Side-chain changes in a minibinder against a DinB-like protein

A tyrosine on one of the target's helices sits among several side chains of the starting binder, and is the most distinctive residue of this site. The target is a DinB-like domain-containing protein from Flavobacteriia, possibly a single domain of it, and the binder has 76 residues. All structures and outcomes here are computed predictions, untested by experiment.

Target sequence: MFQLKDINSDEYSDYYSSYLSLVDQEAALDHVLQDSLESTLSLLDDIDKPFSYKYAANKWSIGQVLMHDIDTERVFAYRALRFMRKDASVLPGFDQDVFVDALGDLAFAKAELQQSIIATRNATIQLFKNVTEESLKFKGNASGQVMTARVIPFLIAGHNSHHEKVIRERYLT

Starting binder: METPEERLRRVLGEEVRIEELLKAFIDWAHDQHPGGDPPDPIIREVLRLKAEATTEEAKRANVKKIKRLAREMRAR

Modelled complex:
Amino acid sequence: MFQLKDINSDEYSDYYSSYLSLVDQEAALDHVLQDSLESTLSLLDDIDKPFSYKYAANKWSIGQVLMHDIDTERVFAYRALRFMRKDASVLPGFDQDVFVDALGDLAFAKAELQQSIIATRNATIQLFKNVTEESLKFKGNASGQVMTARVIPFLIAGHNSHHEKVIRERYLT
Amino acid sequence: METPEERLRRVLGEEVRIEELLKAFIDWAHDQHPGGDPPDPIIREVLRLKAEATTEEAKRANVKKIKRLAREMRAR
Repeated sequence: MFQLKDINSDEYSDYYSSYLSLVDQEAALDHVLQDSLESTLSLLDDIDKPFSYKYAANKWSIGQVLMHDIDTERVFAYRALRFMRKDASVLPGFDQDVFVDALGDLAFAKAELQQSIIATRNATIQLFKNVTEESLKFKGNASGQVMTARVIPFLIAGHNSHHEKVIRERYLT
Repeated sequence: METPEERLRRVLGEEVRIEELLKAFIDWAHDQHPGGDPPDPIIREVLRLKAEATTEEAKRANVKKIKRLAREMRAR
């Protein structure tokens, strides 16, 4: 099974390089999503602040950060599906600030967010079962930038690792 | 260690290779409000300018363009 070190730089935009740098080069595609889920569940256990907490007035709350992670994973999983079906169309981007603003004043119960995280991740994991190497390597087009399905599990993991670090360093200290 | 903001400010004032400039700018952009996509047209244009610069002359020309775009985005 593919490891992160097997991914070529022509499979993703330079925009994502810093997220990938947070993932072990030897991380395997068939485990990286589960390992990332376990890290996120550990983070949820460590959060002793309300999910409405913001460390500064112009920053997202903890709940908004976690919803952003869920939303981003869903968009990336959708792209992976289209790319594995060799869909050559240019898929739209998304604006994370617009998405988070659309959440409005939602109160985020820990149990609800945890269930959403688990359900979303399990669906993403299943998406990558029973796939071919050819479908994983198809070079798709996300918002005018190259992206393969096989890089997406590592992008999800790296993006989640980035936000876990932000929560631990800026919200929990 | 240098924050993303400090690094970008320094790199904008120095003679640097396009790769270093791109890394500094993208790291700064992620520090603002990281997302799954580069939604801002400036970020997309910077990525395009780096990708198209294959000769040393194009790289030097596109460094200047990328610096102008980076300064524009920082001023917002």

Each design alters the parent, the best binder so far, and its changes are carried forward only if it outranks that parent.

1. D37->H + P38->E. In the binder's loop, D37 forms a salt bridge with target R79 and hydrogen-bonds to Y16 and the F94 backbone, while P38 rests against target Y15. The pair seems to hurt predicted binding. No reliable pose emerges, so losing the charge pair or the proline's rigidity is only a possible cause.

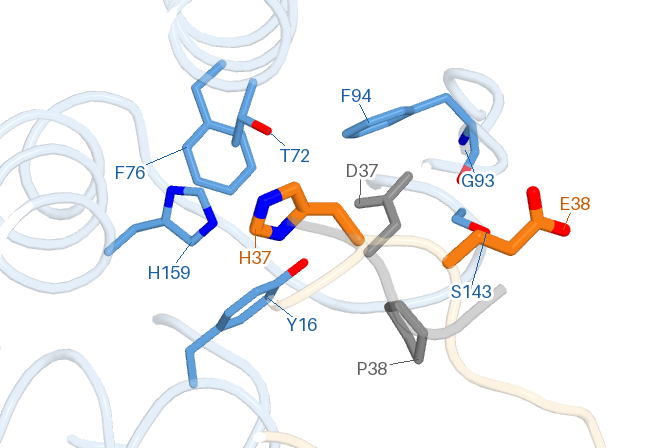
D37->H + P38->E near target Y16, G93 and F94, with old side chains gray, new ones orange and target residues blue. In every panel, a dashed line is a polar contact in that particular model; only those that persist from model to model count as bonds in the text.

2. H33->R + L47->Y. Loop residue H33 lies against target W60, and L47, in the binder's third helix, against target Y15. The result is a predicted setback. The complex cannot be modelled with confidence, leaving no contacts to explain it.

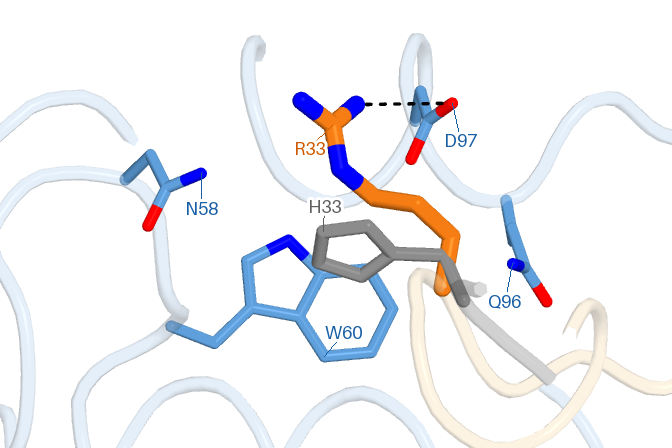
H33->R near target W60, Q96 and D97.

3. Q32->D + P34->G. In the loop, Q32 grazes target K59, while P34 contacts target H68, H162 and H163. In silico, the changes should raise affinity, and this design becomes the parent. D32 forms salt bridges with target K59 and R170 and a hydrogen bond to Y55; the G34 backbone bonds to target H68, H159 and H163. The acid plausibly suits its basic neighbours, while glycine may let the backbone approach the histidines.

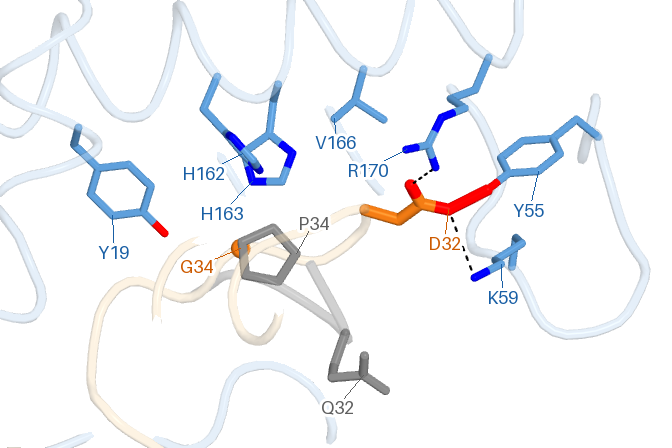
Q32->D + P34->G near target Y55, K59, H163 and R170.

4. D27->N + D31->N. In the binder's second helix, D27 only brushes target S18, whereas D31 pairs with target R170 and bonds through its backbone to H162. The amides appear to weaken modelled binding. N27 remains peripheral, and N31 keeps just a hydrogen bond to R170, suggesting that the charge at 31 is useful.

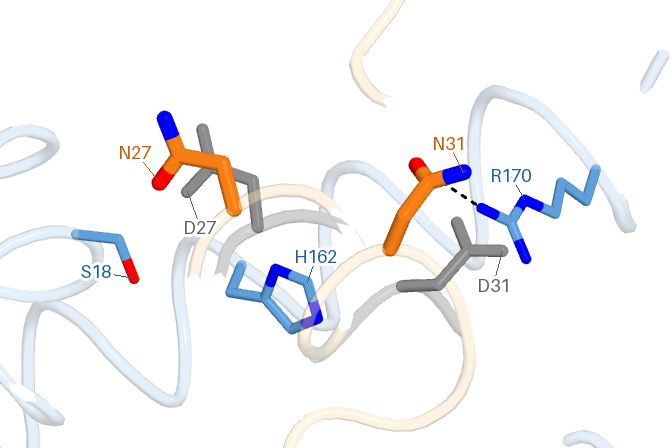
D27->N + D31->N near target S18, H162 and R170.

5. L22->F + A51->R. L22, in the second helix, leans on target D14; A51, in the third, has no lasting target contact. The prediction is an improvement, and both changes are kept. F22 still meets D14 and R51 hydrogen-bonds to target Q145, although binder I26 leaves target Y15. Either the broader ring or the arginine's reach could account for the gain.

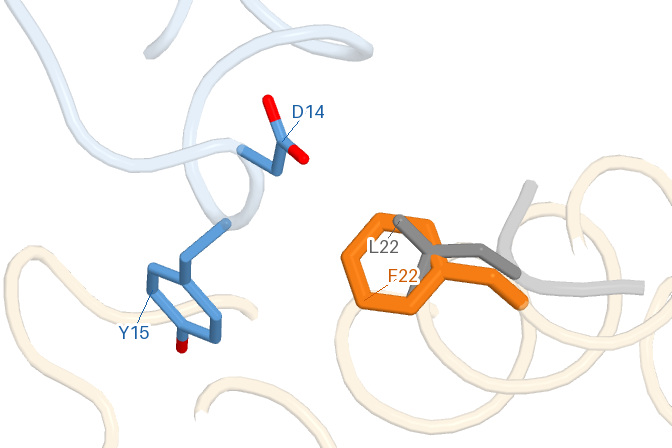
L22->F beside target D14 and Y15.

6. D31->T + G36->A. Binder D31 engages target R170 and H162, and loop residue G36 bonds through its backbone to target Y16. By calculation, affinity should fall. A36 reaches target T72, F76 and F94, but T31 makes no steady contact and binder H30 loses hydrogen bonds to target Y15 and Y19. The lost polar contacts probably outweigh the added methyl group.

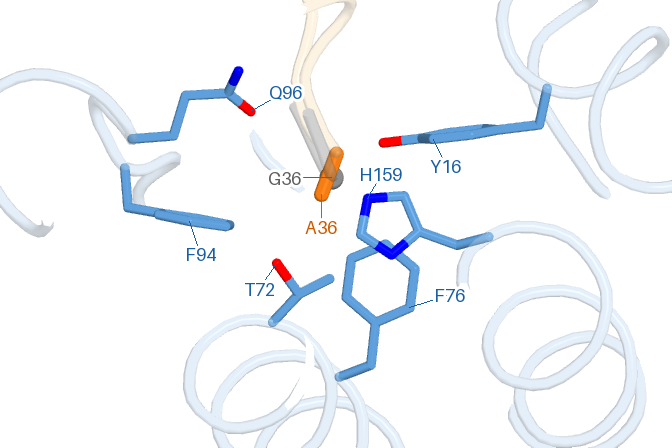
G36->A near target Y16, T72, F76 and F94.

7. A29->L + P39->V. A29, in the second helix, has no regular target partner, and loop residue P39 touches target D95 and Q96. The pair seems to help predicted binding greatly, giving a new parent. L29 just reaches target Y15, and V39 lies against target G93 and D95. Binder I26 regains Y15, and the G35 backbone adds bonds to target Y15 and Q96, so the benefit may come from a better-seated helix and loop.

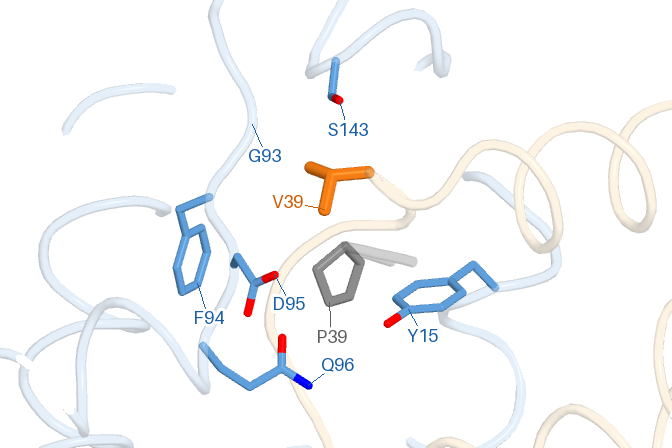
P39->V near target G93, F94, D95 and Q96.

8. I26->T + G35->F. Binder I26 contacts target Y15 from the second helix, while the G35 backbone bonds to target Y15, Y19 and Q96. This is a computed setback. T26 loses Y15. F35 nestles among target Y16, Y19, T72, F76 and H159, but binder G34 lets go of target H68. The ring may displace the loop just as the helix loses a hydrophobic contact.

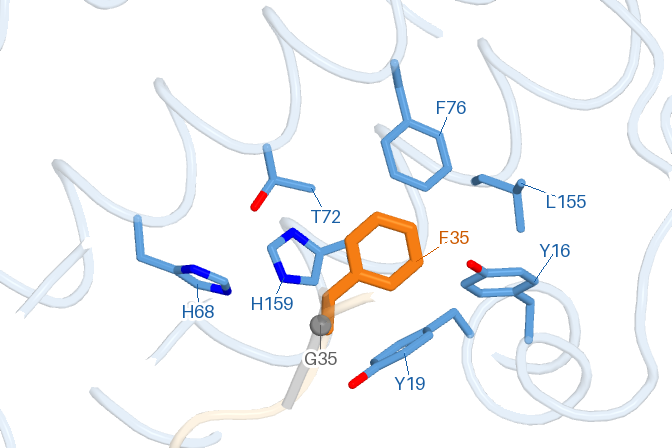
G35->F among target Y16, Y19, F76 and H159.

9. D32->V + G35->R. Binder D32 holds target Y55, K59 and R170, and G35 bonds to target Y15, Y19 and Q96. In silico, affinity should drop sharply. V32 has no stable partner, and R35 shifts to target H68 and H163, with G34 losing its H68 bond. Lost salt bridges and a crowded turn are both likely costs.

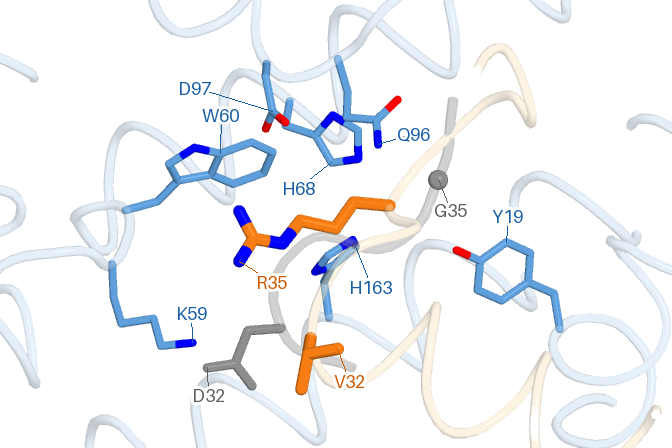
D32->V + G35->R near target K59, H68 and H163.

10. I43->L + L47->A. Both residues face target Y15 from the third helix. The changes appear very damaging to modelled binding. L43 maintains the contact, but A47 does not, and binder D37 parts from target S143. Alanine is probably too short to cover the tyrosine ring, though the altered branching at 43 may contribute.

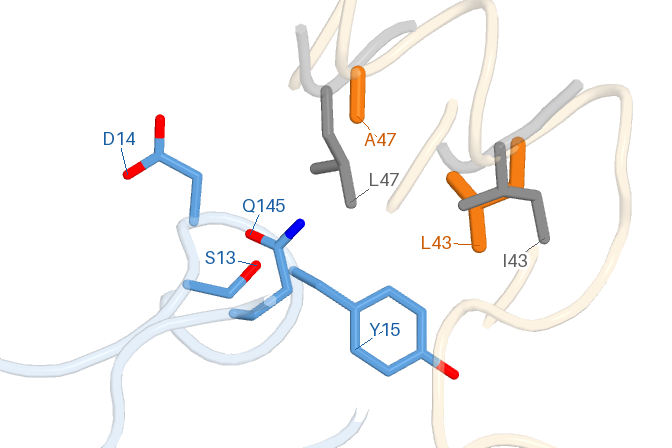
I43->L + L47->A near target D14 and Y15.

11. H33->F + P38->E. Binder H33 lies against target W60 and hydrogen-bonds to its backbone and to D97; P38 touches target Y15. The prediction is a large setback. F33 and E38 still meet W60 and Y15 respectively, but phenylalanine cannot make the histidine's side-chain hydrogen bonds. Binder G35 also loses its bonds to target Y15 and Q96, perhaps because the loop is less well held.

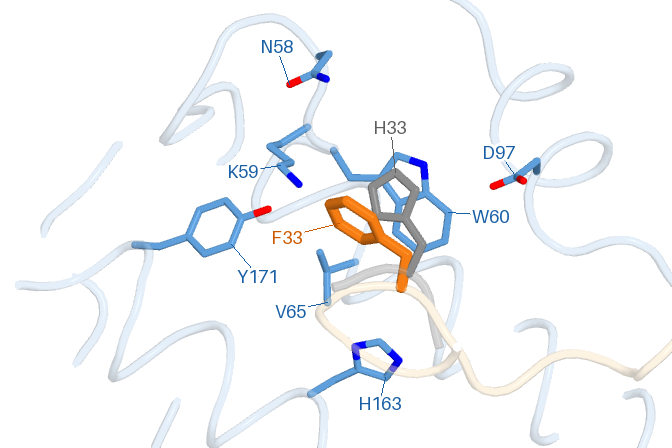
H33->F near target K59, W60 and D97.

12. I26->V + G34->P. Binder I26 touches target Y15, and the G34 backbone bonds to target H68, H159 and H163. The model expects lower affinity. V26 retains Y15, while P34 presses against target W60, H68 and H163 without the glycine's bonds to the histidines. Binder H33 loses W60, suggesting that proline rearranges the turn.

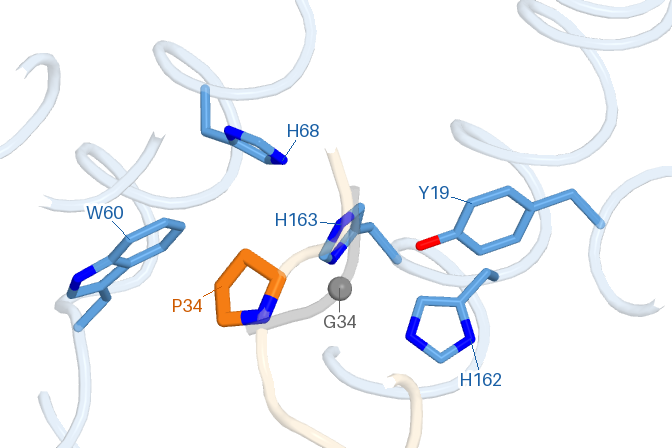
G34->P near target W60, H68 and H163.

13. H33->W + G34->Q. Binder H33 engages target W60, Q96 and D97, and G34 the target's histidine cluster. The pair seems to hurt predicted binding badly. W33 keeps only its contact with W60, and Q34 bonds to target Y19 and Q96 instead of the histidines. The added bulk probably disrupts a closely fitted turn.

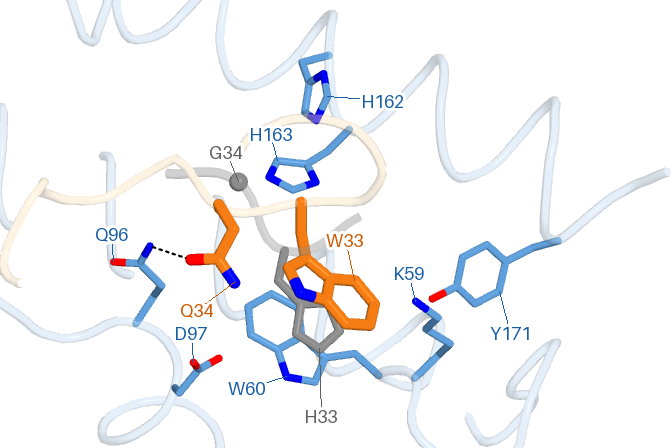
H33->W + G34->Q near target W60, Q96 and H163.

14. G36->L + K50->Y. Binder G36 bonds to target Y16, and K50, in the third helix, forms a salt bridge with target D14. The computed outcome is a setback. L36 reaches target Y19, T72, F76, F94 and H159, while Y50 touches D14 without pairing charges. As with alanine at 36, binder H30 loses its bond to the target Y15 backbone, so filling this hydrophobic pocket may disturb neighbouring contacts.

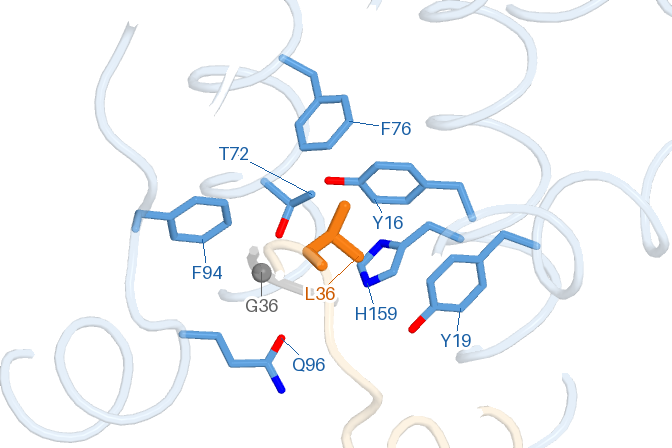
G36->L among target Y19, T72, F76 and F94.

15. D32->E + G34->P. Binder D32 links target Y55, K59 and R170, while G34 bonds to the target histidines. In silico, the changes should reduce affinity. E32 keeps only the K59 salt bridge, and P34 merely rests against H163. Glutamate may be too long, and proline again forfeits the glycine's bonds.

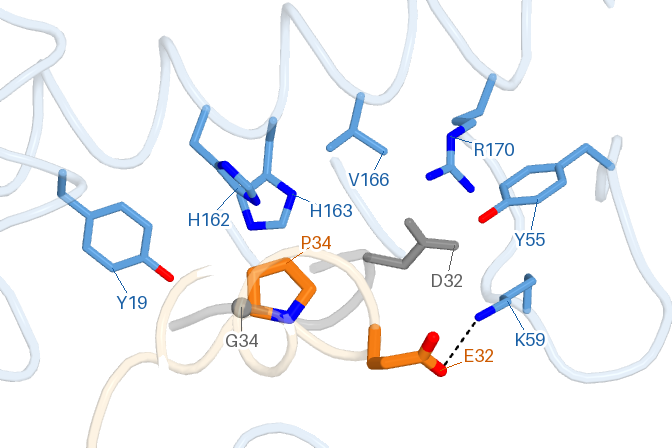
D32->E + G34->P near target Y55, K59, H163 and R170.

16. F22->R + D31->E. Binder F22 lies against target D14, and D31 engages target H162 and R170. Modelled binding appears to suffer greatly. Yet R22 forms a salt bridge with D14, and E31 preserves the aspartate's interactions, so the contacts do not explain the decline.

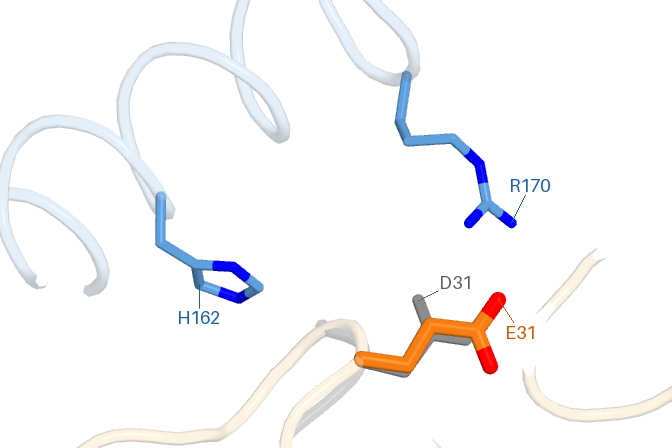
D31->E beside target H162 and R170.

The best binder overall is design 7, which carries L22->F + A29->L + Q32->D + P34->G + P39->V + A51->R. It is predicted to bind far better than the start, with a confidently modelled interface, although the R51 bond to target Q145 is no longer among its contacts.

Final binder: METPEERLRRVLGEEVRIEELFKAFIDWLHDDHGGGDPVDPIIREVLRLKREATTEEAKRANVKKIKRLAREMRAR

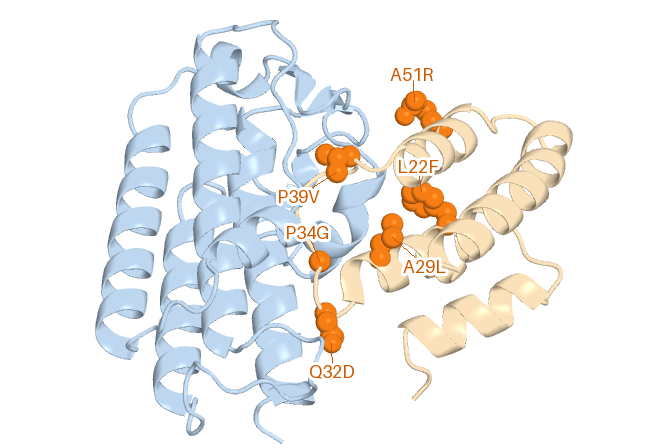
The final complex, with the target pale blue, the binder pale orange and side chains that differ from the start as orange spheres.

Because the changes come in pairs, preferences at single positions remain inferences. The predictions favor hydrophobic cover for target Y15 from binder I26, P38, I43 and L47, with H30 bonding to its backbone, and F22 and K50 beside target D14. They favor aspartates at binder positions 31 and 32 for target R170 and K59, and at 37 for R79. Histidine at 33 supplies both a ring for target W60 and a hydrogen bond to D97, and V39 sits against target G93 and D95. Glycines at 34 to 36 bring the binder's backbone to the target's histidines and tyrosines. The predictions argue against adding bulk to this turn, even when it gains contacts, against neutralizing or lengthening the aspartates, and against shrinking the side chains around Y15.